Researcher: The target is a membrane fusion protein family auxiliary transport protein from Enterobacteriaceae, possibly just one domain: MDEGDYVEKGQPLVLLDPSDTAIALQQAEANLASTVRQVRGLYSTADNYRAQVAAKKVALQTAKSDYVRREKIVSSGAIAVEDLAHYRDAVTSAQSDLLAAEQALQNQSGDG

The starting design is a 64-residue minibinder: SPREVLAEAREALEFAQRRQASLRASPPSAASPRTRARLASNIRQLESTVRVLERLVRIEEASQ

Where does it sit?

Modeller: Its two helices lie along a target helix, covering Leu25, Ala28, Leu32, Thr35, Val39, Leu42 and Tyr43, a largely nonpolar strip. All structures and outcomes here are computed, not measured, with each swap's effect inferred from a predicted interface. Each step is compared with the parent, the best design so far.

Researcher: What does Q45L do, in the binder's second helix?

Modeller: It is predicted to impair binding. Gln45 hydrogen-bonds to the target's Thr35, whereas leucine only grazes Thr35 and Asn31, and the binder shifts. Leucine seems to give up a polar contact for little packing in return.

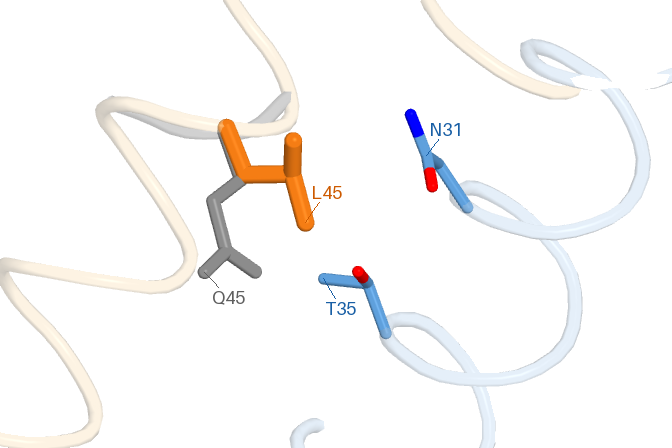
Q45L near Asn31 and Thr35, with the old binder overlaid on the new pose; close-ups show old side chains gray, new ones orange and target residues blue. These views use one predicted model apiece and draw its polar contacts as dashes; the text counts only contacts that most of the models share.

Researcher: And V5Y with E8M, in the first helix?

Modeller: Predicted affinity falls. Val5 rests against the target's Leu25 and Glu29, but tyrosine keeps only Glu29. Met8, like the glutamate it replaces, hardly reaches target Leu32. The ring may fit poorly, though either swap could be responsible.

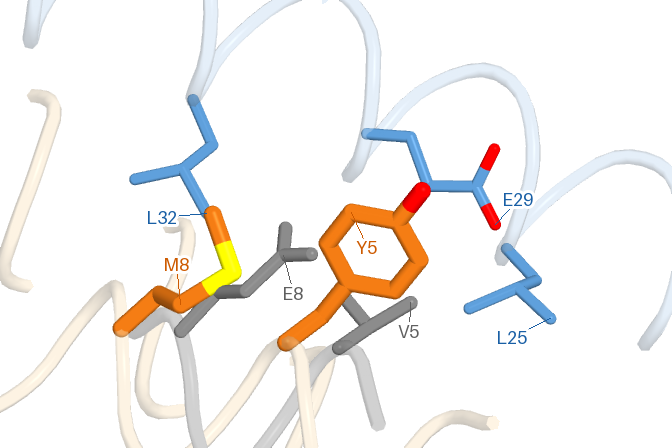
V5Y and E8M with the target's Leu25, Glu29 and Leu32.

Researcher: What about R34E and T49I, in the second helix?

Modeller: The pair is predicted to improve binding and becomes the parent. Thr49 lies against the target's Ala28, while isoleucine engages Asn31 and Leu32. Neither residue at binder position 34 holds a lasting contact, so added nonpolar packing at 49 is the likelier cause, though it is not isolated. Binder Leu56 loses touch with target Thr21, and Gln45 loses its hydrogen bond, which is evidently dispensable here.

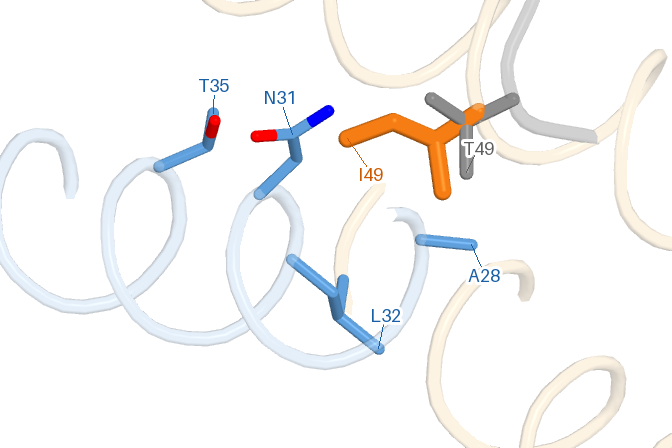
T49I among the target's Ala28, Asn31, Leu32 and Thr35.

Researcher: How do R38L and L56Q fare?

Modeller: Predicted affinity decreases sharply, and the binder can no longer be placed reliably. In the parent, Arg38 leans on the target's Leu42, and Leu56 covers Ala24 and Leu25. A polar amide may suit that greasy patch badly, or leucine may lack arginine's reach.

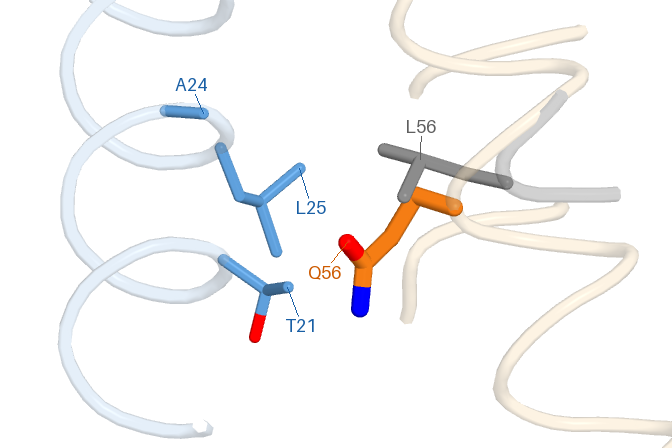
L56Q beside the target's Thr21, Ala24 and Leu25.

Researcher: What happens with I49K?

Modeller: It is predicted to destabilize the complex severely, leaving the pose uncertain. Ile49 sits against the target's Asn31 and Leu32. Uncharged threonine and isoleucine both fit here, so burying a charge is the probable problem.

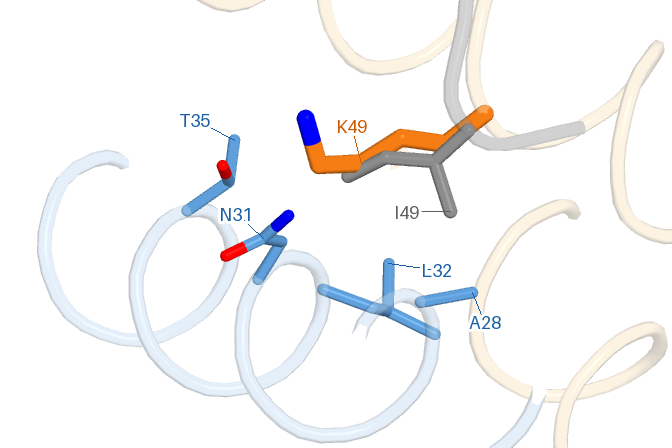
I49K with the target's Ala28, Asn31, Leu32 and Thr35.

Researcher: And T35V, at the binder's own Thr35?

Modeller: Predicted affinity is essentially unchanged, so the parent stays. Threonine skims the target's Leu42 and Ser109, while valine settles against Leu42. Meanwhile, binder Arg19 loses a salt bridge to target Asp47.

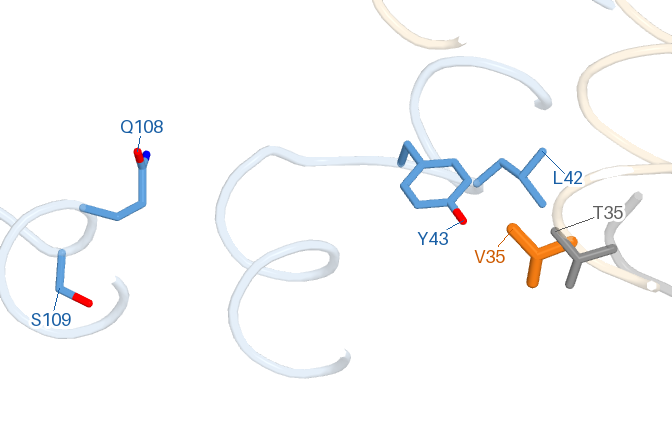
T35V near the target's Leu42, Tyr43, Gln108 and Ser109.

Researcher: What does L46H do, midway along the second helix?

Modeller: Predicted affinity falls steeply, and no dependable pose emerges. Leu46 presses against the target's Thr35 at the heart of the interface, where a rigid, polar ring is probably hard to bury.

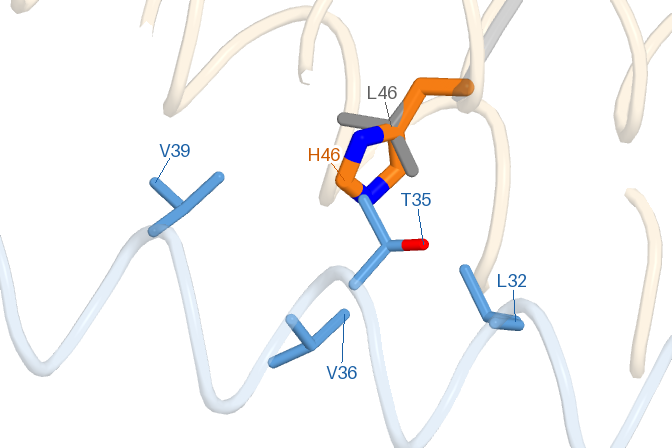
L46H overlaid on the parent's pose, with the target's Leu32, Thr35, Val36 and Val39.

Researcher: How about P2Y with V5A, near the amino terminus?

Modeller: Together they are predicted to impair binding greatly, with the binder's position unresolved. Pro2 and Val5 both meet the target's Leu25, and Val5 also meets Glu29. Tyrosine could crowd this spot or alanine could leave a gap; the effects cannot be separated.

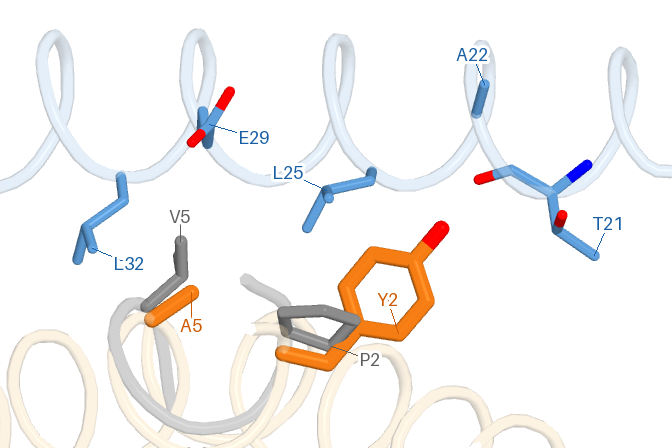
P2Y and V5A overlaid on the parent's pose, near the target's Leu25, Glu29 and Leu32.

Researcher: And E8I?

Modeller: Predicted affinity decreases. Glu8 only brushes the target's Leu32, whereas isoleucine contacts Leu32 and Lys57. The binder shifts, and its Leu56 regains target Thr21. These added contacts do not explain the decline.

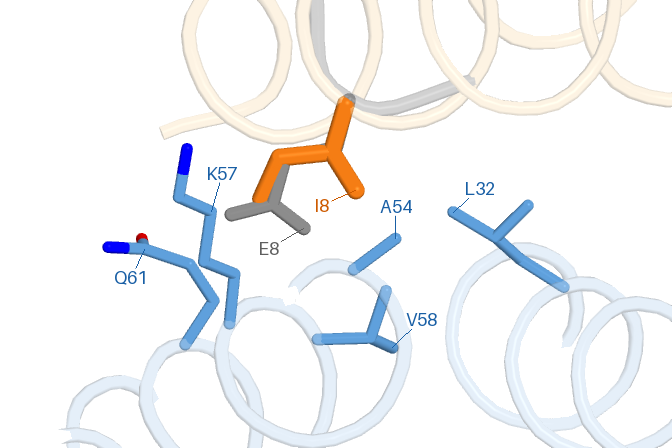
E8I near the target's Leu32 and Lys57, with the old binder overlaid on the new pose.

Researcher: What comes of L53E, in the second helix?

Modeller: It is predicted to destabilize the complex strongly, and no trustworthy arrangement remains. Leu53 covers the target's Ala28, whose methyl group offers a carboxylate nothing to make up for lost water.

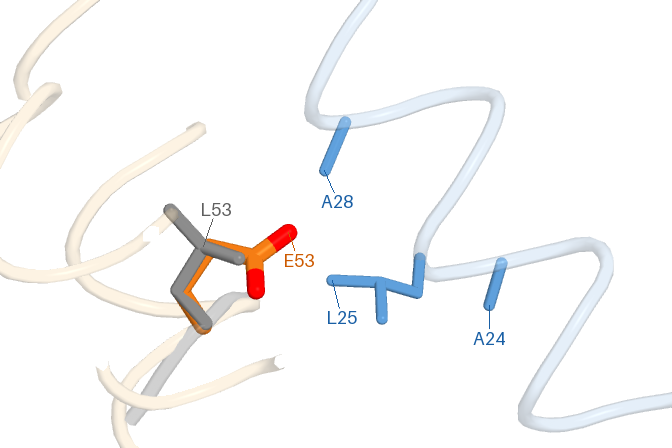
L53E overlaid on the parent's pose, with the target's Ala24, Leu25 and Ala28.

Researcher: What about F15V with R55L?

Modeller: Predicted affinity holds about level, and neither is kept. Phe15 lies against the target's Val39 and Tyr43, while valine only skims Tyr43. Binder position 55 has no stable contact either way. Binder Ala16 loses Val39, but Ser32 gains target Ser109 and Leu56 gains Thr21, perhaps compensating.

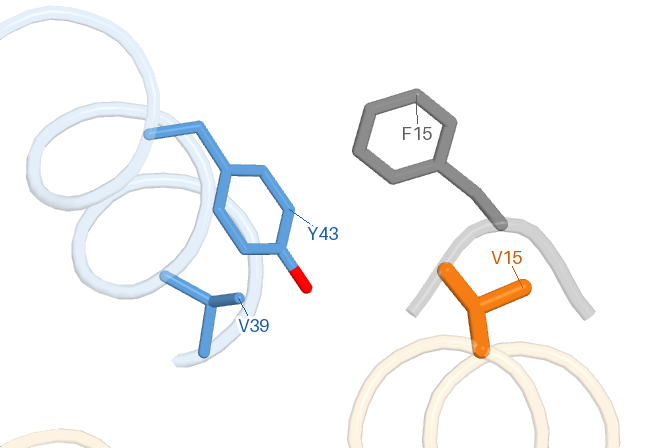
F15V beside the target's Val39 and Tyr43.

Researcher: And I59L, near the binder's far end?

Modeller: Predicted binding hardly changes. Isoleucine grazes the target's Thr21 and leucine grazes Leu16, so this peripheral position seems to contribute little.

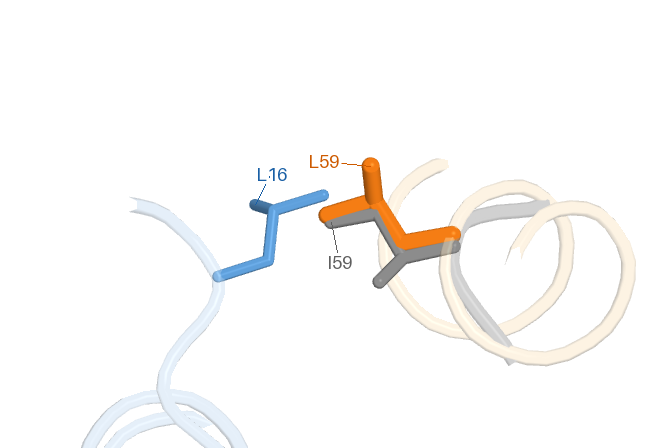
I59L near the target's Leu16, with the old binder overlaid on the new pose.

Researcher: What does R55V do?

Modeller: It leaves predicted affinity about the same. Neither side chain engages the target consistently. Binder Arg19 again loses its salt bridge to target Asp47, with no evident cost.

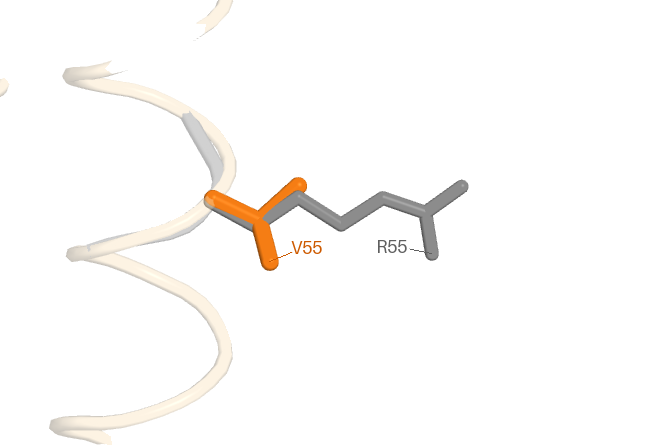
R55V with the old binder overlaid on the new pose and no target residue close enough to draw.

Researcher: How do V5T and L39M fare?

Modeller: There is no clear change in predicted affinity, so the parent stands. Threonine, shaped much like valine, loses the target's Leu25 but stays against Glu29 and hydrogen-bonds to it. Binder Leu39 touches target Val39, while methionine meets Tyr43 and adds a backbone hydrogen bond with it. Binder Gln45 also recovers its bond to target Thr35. Gains and losses may cancel.

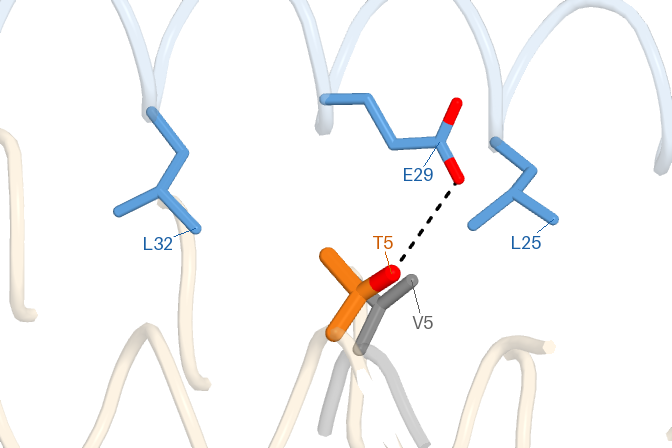
V5T with the target's Leu25, Glu29 and Leu32.

Researcher: And R19W, in the first helix?

Modeller: Predicted affinity rises, making this the parent. Arg19 lies against the target's Tyr43 and pairs with Asp47, but also sits near the like-charged Arg50. Tryptophan spans Leu42 and Tyr43, plausibly gaining nonpolar burial while removing repulsion. Binder Ala16 loses target Val39, but binder Thr35 now meets Leu42, and binder Ser29 and Ser32 hydrogen-bond to target Gln106 and the Gln108 backbone, respectively.

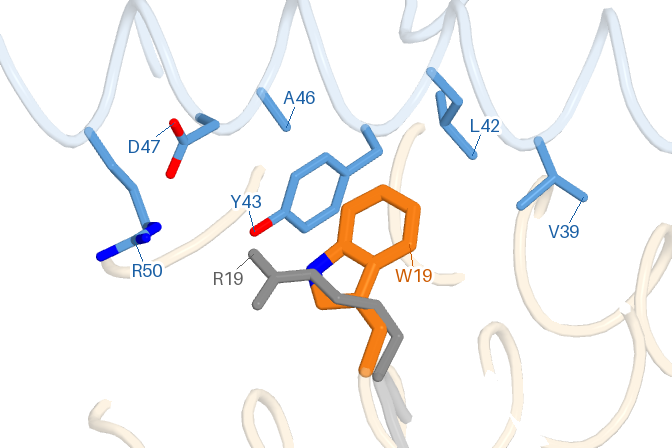
R19W among the target's Leu42, Tyr43, Asp47 and Arg50.

Researcher: What does T35V do in this parent?

Modeller: Here it is predicted to stabilize the complex, and it is kept. Binder Thr35 touches the target's Leu42 and hydrogen-bonds to Gln108; valine gives up that bond and nestles against both. Since the swap makes little difference before R19W, tryptophan probably creates snugger surroundings that favor a methyl over a hydroxyl.

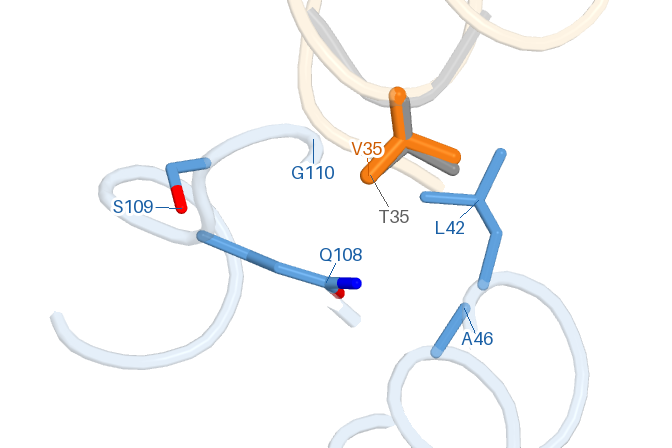
T35V with the target's Leu42, Ala46, Gln108, Ser109 and Gly110.

Researcher: Which design comes out best overall?

Modeller: The one carrying R19W, R34E, T35V and T49I. Its predicted affinity is far above the start's, and its modelled interface is confident: SPREVLAEAREALEFAQRWQASLRASPPSAASPEVRARLASNIRQLESIVRVLERLVRIEEASQ

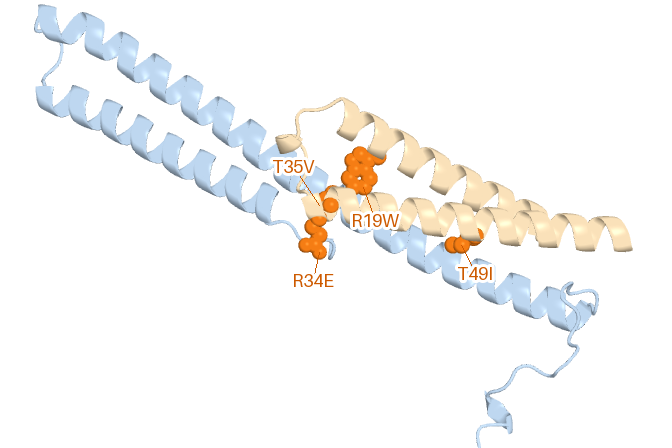
The final complex, with the target pale blue, the binder pale orange and side chains that differ from the start as orange spheres.

Researcher: So what does this target want from a binder?

Modeller: The predictions favor nonpolar cover along its helix. At the center, binder Leu46, Ile49 and Leu53 meet the target's Thr35, Leu32 and Ala28. Avoid histidine at 46 and charges at 49 and 53, each a large predicted loss.

Around target Leu25, they favor keeping binder Pro2, Leu56 and a valine-sized residue at 5, though that evidence comes from paired swaps, as it does for Arg38. Around target Leu42 and Tyr43, they favor a large aromatic at binder position 19, combined with valine at 35. Binder Ser29 and Ser32 add hydrogen bonds to the target's Gln106 and Gln108.

Extra hydrophobicity does not help everywhere: the predictions prefer Glu8 to isoleucine and Gln45 to leucine, while the swaps tried at binder positions 55 and 59 make little difference.